Shaping a minibinder against a DUF473 protein

Our target was a DUF473 domain-containing protein from Methanocorpusculaceae, possibly a single domain of it. The site consisted of an exposed beta strand, its neighbouring strands and an adjacent helix.

The target had this sequence: MQLIGLAGISPEVIVELKKGRPRTVEFVSAQNVVSASAVKVGDPVFISSVPQDDLTAGDPGIIATVTASAVTMQRISSAVPGVYHEERERLSVRLQLKIACTSHIKRVLDRGCCKVLLVDVVECSCPRAK

We started from this 87-residue minibinder: SSPEDEDFEKFDEYLEKLMLQLFEIADEKGYGSSVRIVINNPDFEEGDQELEVEFSRELEEDEDGNTKSAQVNETATYIADSEGNLQ

Folding the sequences together gives this model.
């Protein structure tokens, strides 16, 4: 099945998702922001700790369902009088995710810089009971 | 470039356009230099999109300089066209 992928995700986040409860994950890297902003509530996504440039066939991950999403932008000013003034803008995406299954990469369809990461993965199947 | 590349380049431009307009609206609303803008559960499809947007002020300090959270929270709905222009 062809999905948007989110790569380089902390292994600790993946362990938490595998516990089965919905978890909110914030994506801040430029690549993951582009990919995560392209999904909507109800969509499946593929989540992997393997960095995007290293993804290849057979790499493990999970398929998760997006149960909520938010595009967040912040403008923050900080200043020390007489020393400095700094203003920054930040774009991030928060996805609430619930695991559907474990899976693995069949092939990487598109991994270009500043593009959505597209992967073909093994579908969620009826696993063996037990 | 491929058609898929053009589609994603348009989406980046679309999102930037929305952000600039929403920051301008936040300035008009008086949120000042520190603001958080959240687009909830977006569905960025072709055609006009109804966007649920929340504006909030970051933390405020009291008269003594201690950090206090002042709730400034506002929800609005906008229509964005397929090019990212708010109506």
């Amino acid at each position: 099945m062809q999905l948007i992928g989110l790569a380089g995700i902390s292994p600790e986040v993946i362990v938490e998702l595998k516990k089965g409860r919905p978890r909110t994950v914030e994506f801040v890297s430029a690549q993951n922001v582009v990919s995560a902003s392209a999904v909507k509530v109800g969509d499946p996504v593929f989540i992997s700790s393997v960095p995007q440039d290293d993804l290849t066939a057979g790499d493990p991950g999970i398929i998760a369902t997006v149960t909520a999403s938010a595009v967040t932008m912040q403008r923050i000013s900080s200043a020390v009088p007489g020393v400095y003034h700094e203003e920054r803008e930040r774009l991030s995406v928060r996805l609430q995710l619930k695991i559907a299954c474990t899976s693995h990469i069949k092939r990487v369809l598109d991994r270009g810089c500043c593009k959505v990461l597209l992967v073909d993965v093994v579908e969620c199947s009826c696993p063996r009971a037990k | 470039s491929s058609p898929e590349d053009e589609d994603f380049e348009k989406f980046d431009e679309y999102l930037e356009k929305l952000m600039l307009q929403l920051f301008e609206i936040a300035d008009e609303k008086g949120y000042g230099s520190s603001v958080r803008i959240v687009i909830n559960n977006p569905d960025f499809e072709e055609g006009d999109q109804e966007l649920e947007v929340e504006f909030s002020r970051e933390l405020e300090e009291d008269e003594d300089g201690n950090t206090k959270s002042a709730q400034v929270n506002e929800t609005a709905t906008y229509i964005a066209d397929s090019e990212g222009n708010l109506q």

The binder's first strand paired with the target backbone at Val71, Met73 and Arg75, while its helix reached from target Ser37 and Ala38 across to Arg75. Each variant was made from the best design so far, the working design, and compared with it. All structures and outcomes here were predicted by a model, and none was tested experimentally.

We began with p.Glu6Phe, at a binder loop position with no steady target contact. Predicted affinity rose, and the mutation was carried forward. The new ring rested against target Ala38, probably covering a small nonpolar patch that suited glutamate poorly.

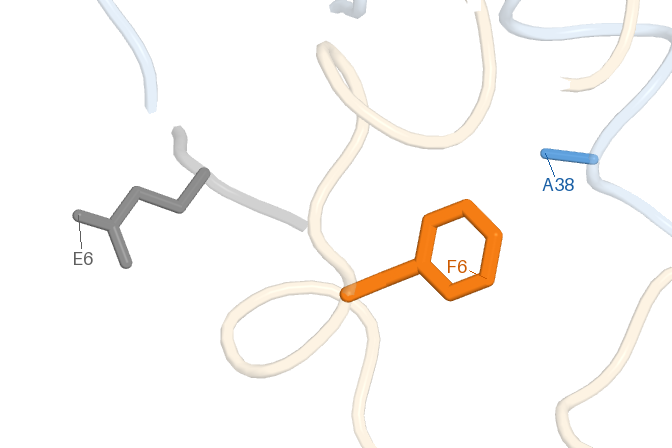
The mutation p.Glu6Phe is shown beside target Ala38, with the old side chain gray, the new one orange and the target blue. Only one of the repeated predictions is pictured each time, with dashes for its possible hydrogen bonds; only those that persist from model to model count as bonds in the text.

Next came p.Glu45Met, replacing a loop glutamate that formed a salt bridge with target Lys40. The variant was far less likely to bind, by the model, which could not place it reliably. Methionine carries no charge, so losing that pairing was a plausible cause.

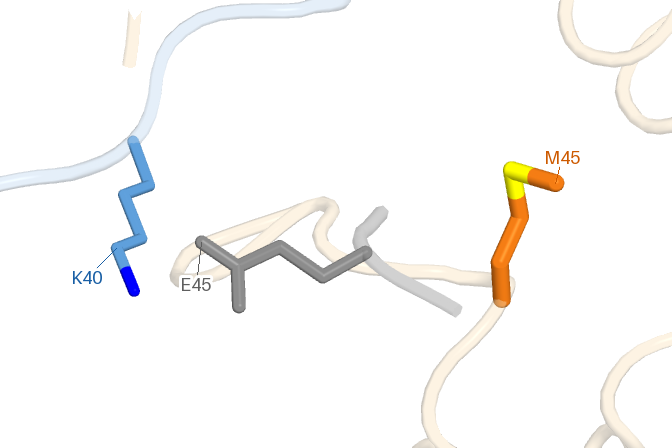
Here p.Glu45Met appears with target Lys40.

In p.Phe8Leu + p.Gly32Glu + p.Ile37Gln + p.Glu58Asn, the original helix phenylalanine touched target Ala38 and Val116. The glycine and isoleucine backbones hydrogen-bonded to target Arg75 and Met73, respectively, and the glutamate to Gln74. This combination came out far behind in the prediction. No dependable pose emerged, and the damage could not be assigned to any one mutation.

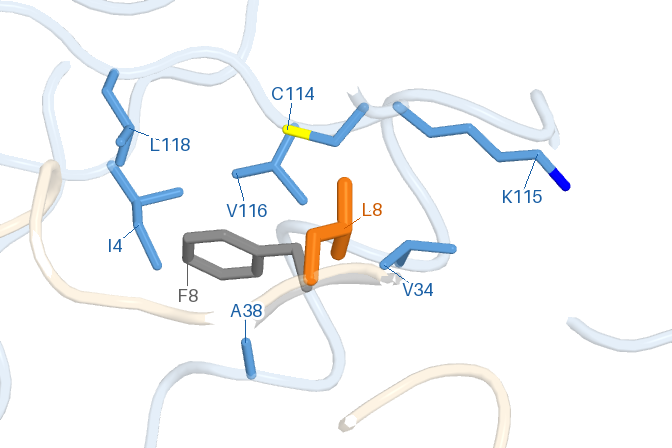
The view centres on p.Phe8Leu, with target residues including Val34, Ala38 and Val116.

Then we had p.Glu9Asp + p.Val35Tyr + p.Arg36Ser + p.Asp43Gly. Binder Glu9 grazed target Cys114, strand residue Val35 paired with target Arg75, binder Arg36 lay against target Thr72 and Gln74, and loop residue Asp43 formed a salt bridge with target Lys40. Predicted affinity fell sharply. The tyrosine kept the backbone pairing, but the serine no longer reached target Thr72 and the glycine gave up the salt bridge, losses that may have contributed.

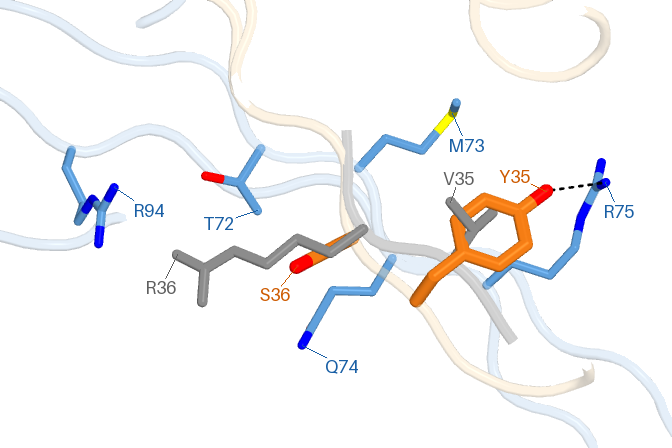
The mutations p.Val35Tyr + p.Arg36Ser are drawn with target Thr72, Gln74, Arg75 and Arg94.

With p.Phe11Tyr, a hydroxyl was added to a ring on the binder helix that touched target Ser37. The modelled interface deteriorated. Tyrosine held no steady contact, and binder Asn41 lost its packing against target Val41, suggesting that added polarity at position 11 disturbed the fit.

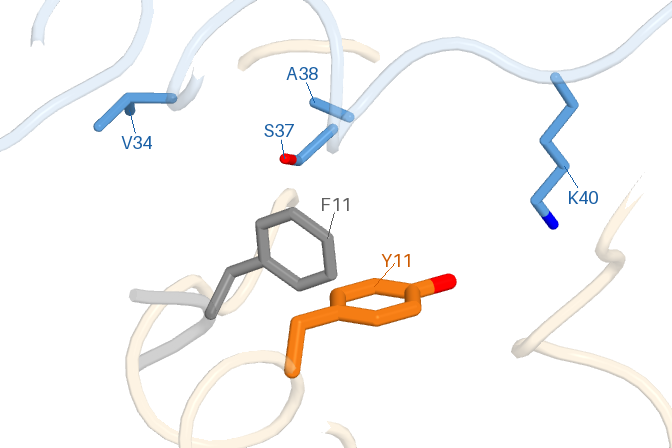
Target Val34, Ser37, Ala38 and Lys40 accompany p.Phe11Tyr.

One helical turn along, p.Leu15Gly removed a side chain that leaned on target Leu91. This variant was expected to be a much weaker binder, and its position on the target was uncertain. Glycine removes nonpolar bulk and tends to loosen helices, and either effect could have mattered in this background.

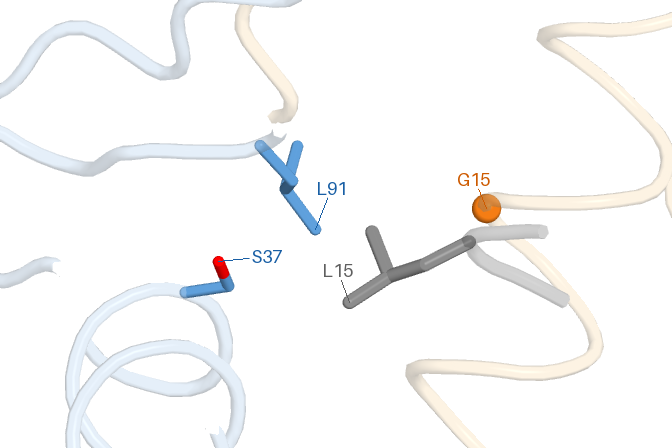
This close-up shows p.Leu15Gly with target Ser37 and Leu91.

On the binder's first strand, p.Ile37Asn changed the backbone partner of target Met73. Predicted affinity dropped steeply. Asparagine only brushed target Thr72 and Met73, the backbone pairing there vanished, and binder Asn41 let go of target Val41 and Ser69. Isoleucine favors strands much more than asparagine does, so it probably helped keep this edge aligned.

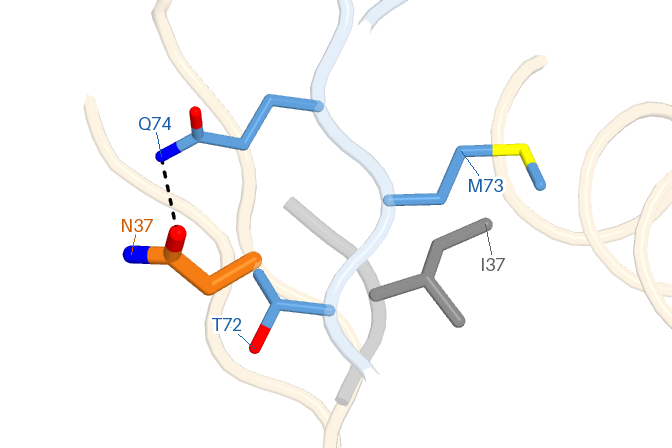
We see p.Ile37Asn alongside target Thr72, Met73 and Gln74.

The mutation p.Met19Ile altered a helix residue that also touched target Met73. It finished far behind in the prediction, with isoleucine scarcely reaching that methionine. A shorter side chain, branched close to the backbone, may have been unable to span the gap.

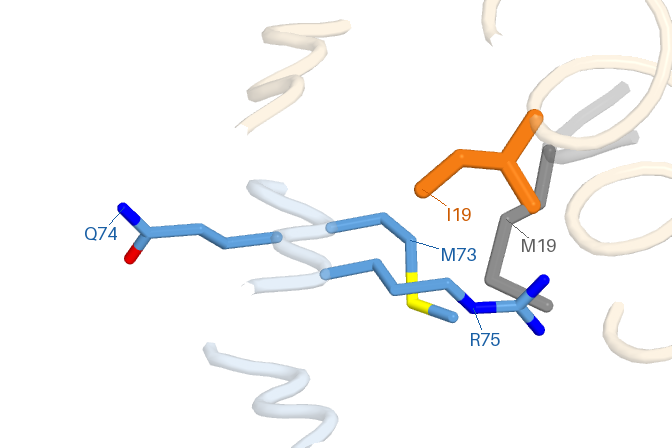
Target Met73, Gln74 and Arg75 are drawn around p.Met19Ile.

For p.Asp12Glu + p.Ser34Asp + p.Val38Phe + p.Asp43Glu, binder Asp12 had no steady partner, and the serine grazed target Arg75 and Ile76. The valine touched target Thr72, and binder Asp43 paired with target Lys40. Predicted affinity was about unchanged, so the working design stayed. Binder Glu12 reached target Val34 and the phenylalanine still met Thr72, but position 43 lost its salt bridge and binder Val35 its backbone pairing. Gains and losses may have cancelled.

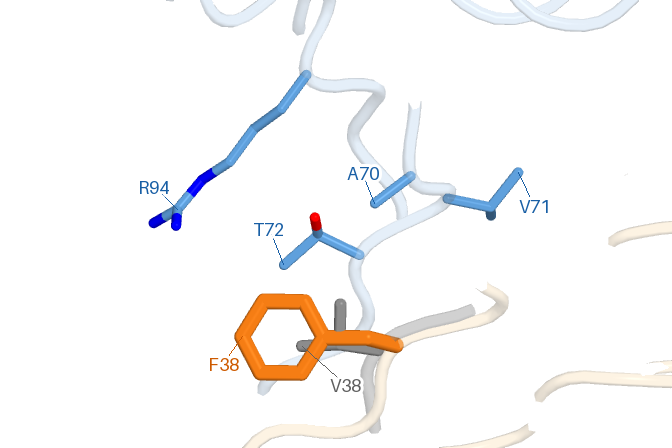
The mutation p.Val38Phe is seen with target Ala70, Val71, Thr72 and Arg94.

Another variant carried p.Glu4Arg + p.Met19Leu + p.Ser34Phe + p.Val35Ile. On the target, the glutamate had skimmed Gln2 and Leu118, the methionine had touched Met73, the serine had skimmed Arg75 and Ile76, and the valine had paired with Arg75. It came out level in the prediction and was not kept. The arginine now met target Leu118, the phenylalanine Ile76, and the leucine Met73, Arg75 and Glu89, while the isoleucine retained only the backbone pairing. Leucine, which branches farther out, seemed to fit position 19 better than isoleucine had, though its companions may have compensated.

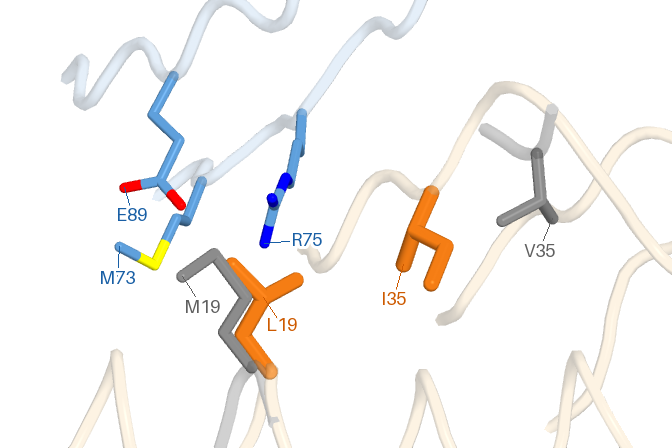
Here p.Met19Leu + p.Val35Ile are shown with target Met73, Arg75 and Glu89.

With p.Asp12Lys, the charge was reversed at a helix position lacking steady target contact. The modelled interface improved, and this became the working design. Lysine lay against target Met73, probably through its long hydrocarbon stem, and its greater preference for helices may also have helped.

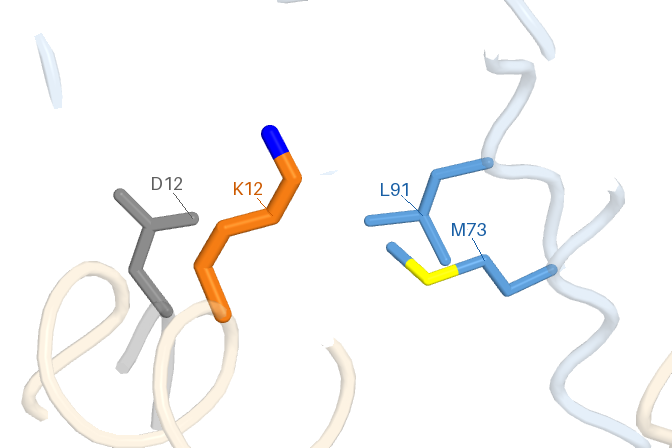
Target Met73 and Leu91 appear beside p.Asp12Lys.

On this background p.Leu15Gly was tried again, with the leucine now touching both Met73 and Leu91 of the target. Predicted affinity hardly moved, and leucine was retained. Binder Phe11 left target Val71 and took up Met73 and Leu91, while binder Lys12 lost its contact. The ring apparently covered for the missing leucine, so the cost of the same mutation depended on its surroundings.

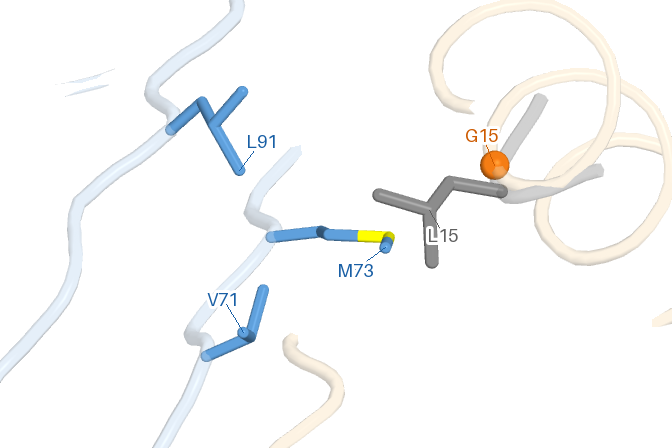
This view shows p.Leu15Gly with target Val71, Met73 and Leu91.

We turned to p.Leu20Asp + p.Val38Glu + p.Glu58Ile + p.Thr67Ile. The helix leucine only brushed target Arg75, the strand valine touched target Thr72, and the other residues had no steady partners. This variant was expected to be a stronger binder and became the working design. Binder Asp20 and Glu38 formed salt bridges with target Arg75 and Arg94, respectively, and both isoleucines settled against target Ile76. Binder Glu61 also paired with target Arg88, although the lysine at position 12 left target Met73. Matching charges and nonpolar cover offered a likely explanation, but no mutation was tested alone.

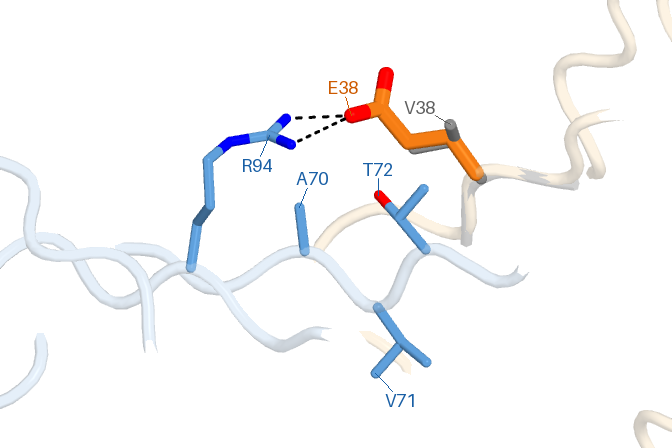
The mutation p.Val38Glu is drawn with target Ala70, Val71, Thr72 and Arg94.

In p.Phe11Gln + p.Phe23Glu + p.Ser33Trp + p.Ile39Thr, binder Phe11 had touched target Ser37 and Val71, and binder Phe23 target Arg75 and Ser77. The serine and isoleucine had paired with the target backbone at Ser77 and Val71. The model made this variant less likely to bind. Those pairings survived, but the glutamine traded ring packing for a hydrogen bond to target Ser37, and the glutamate formed a salt bridge with target Arg75 while sitting near negatively charged Glu87. Binder Glu16 lost its own bridge to that arginine, and binder Asn41 its backbone pairing. The new polar contacts apparently did not repay these losses.

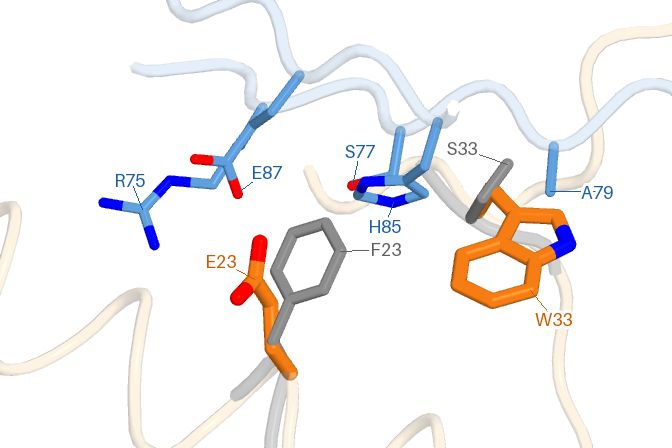
Target Arg75, Ser77 and Glu87 are among the residues shown with p.Phe23Glu + p.Ser33Trp.

The mutation p.Asn41Glu changed a loop residue that touched target Val41 and hydrogen-bonded to Ser69. The modelled interface was about as good as before, and asparagine stayed. Glutamate lost the side-chain hydrogen bond but kept the packing and backbone pairing, which were probably what mattered.

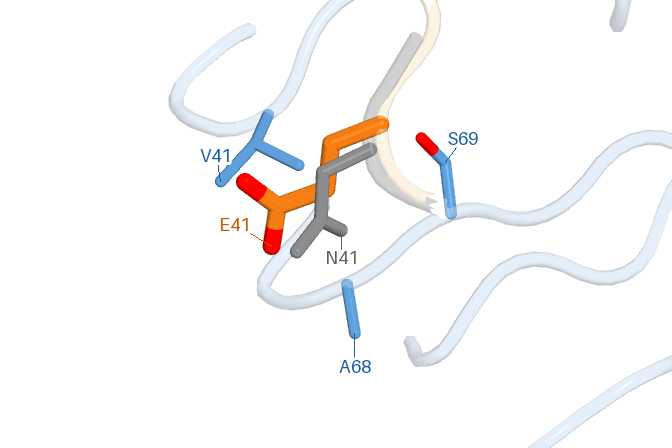
We see p.Asn41Glu with target Val41, Ala68 and Ser69.

Next was p.Phe6Leu + p.Phe23Trp + p.Ile37Arg + p.Ile67Val. In that order, the original residues met the target at Ser37 and Ala38, at Arg75 and Ser77, at Met73, and at Ile76. Predicted affinity fell heavily, and the model settled on no trustworthy arrangement. A polar residue at binder position 37 echoed earlier setbacks, though it could not be singled out.

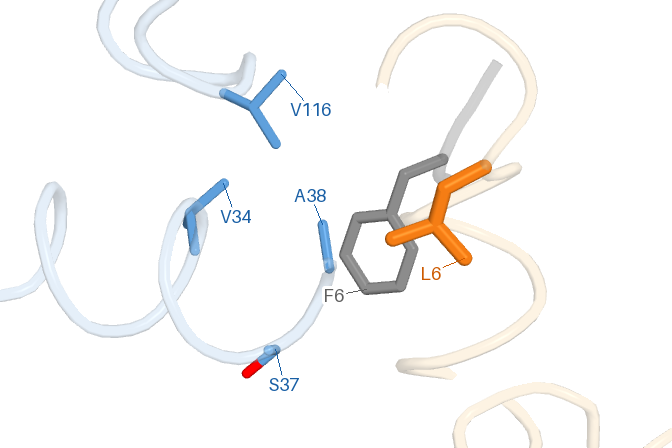
The close-up shows p.Phe6Leu with target Val34, Ser37, Ala38 and Val116.

In p.Phe6Glu + p.Met19Phe + p.Ser34Tyr + p.Ser69Pro, the phenylalanine had covered target Ser37 and Ala38, and the methionine target Met73 through Arg75. Binder Ser34 had hydrogen-bonded to target Gln74, while binder Ser69, in the third strand, had no steady contact. The variant came out far behind in the prediction. Positions 19 and 34 kept their partners, but the glutamate found none, and binder Asp20 lost its salt bridge. Lost packing may have contributed, as may proline's tendency to disrupt a strand.

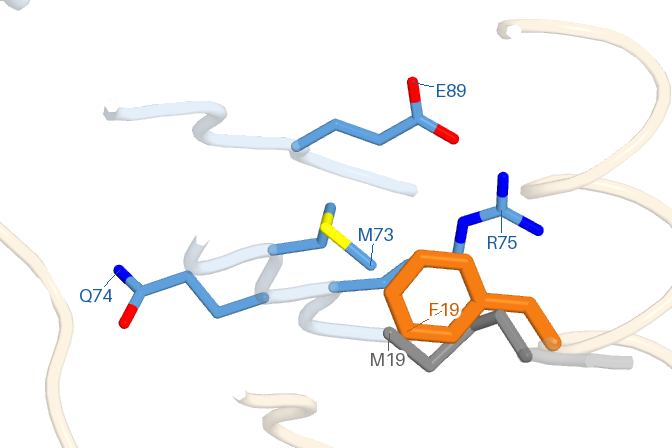
Target Met73, Gln74, Arg75 and Glu89 surround p.Met19Phe.

With p.Arg36Asn, a strand side chain lying across target Thr72 and Gln74 was shortened. Predicted affinity held roughly steady, and the working design was retained. Asparagine made only glancing contacts, suggesting that the arginine's packing added little in this background.

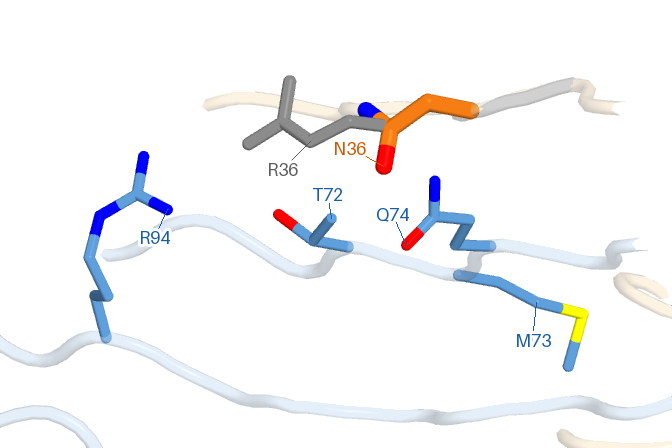
Here p.Arg36Asn appears with target Thr72, Met73, Gln74 and Arg94.

The best design overall carried p.Glu6Phe + p.Asp12Lys + p.Leu20Asp + p.Val38Glu + p.Glu58Ile + p.Thr67Ile. It was expected to be a far stronger binder than the start, and its interface was modelled with confidence.

Its sequence was: SSPEDFDFEKFKEYLEKLMDQLFEIADEKGYGSSVRIEINNPDFEEGDQELEVEFSRILEEDEDGNIKSAQVNETATYIADSEGNLQ

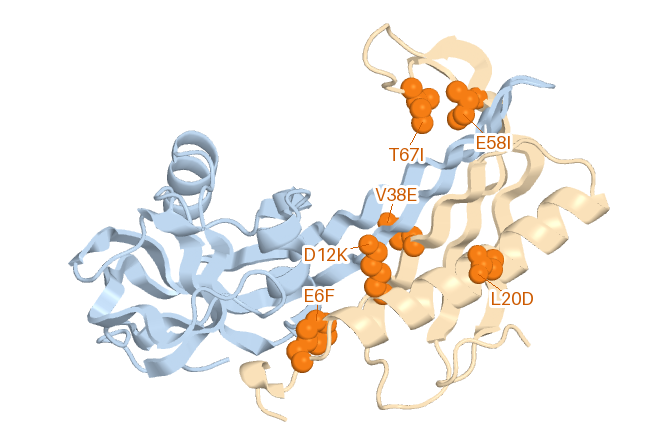
The whole complex is shown with the target pale blue, the binder pale orange and side chains differing from the start as orange spheres.

So what did this target want? The predictions favored a binder strand whose positions 33, 35, 37, 39 and 41 paired with the target backbone from Ser77 back to Ser69, with isoleucine at 37. Beside it they favored nonpolar cover: phenylalanines at binder positions 6, 8 and 11 against the target helix, and leucine at 15 and methionine at 19 over target Met73. Lysine was preferred to aspartate at binder position 12, and glutamate to methionine at 45, although neither held a steady contact in the final model. As a group, acidic residues at binder positions 20 and 38 facing target arginines, and isoleucines at 58 and 67 over target Ile76, were also favored.

Binder positions 36 and 41 allowed some freedom. The predictions argued against polar replacements at 11 and 37, isoleucine at 19, and glycine at 15 unless a neighbour could fill the space.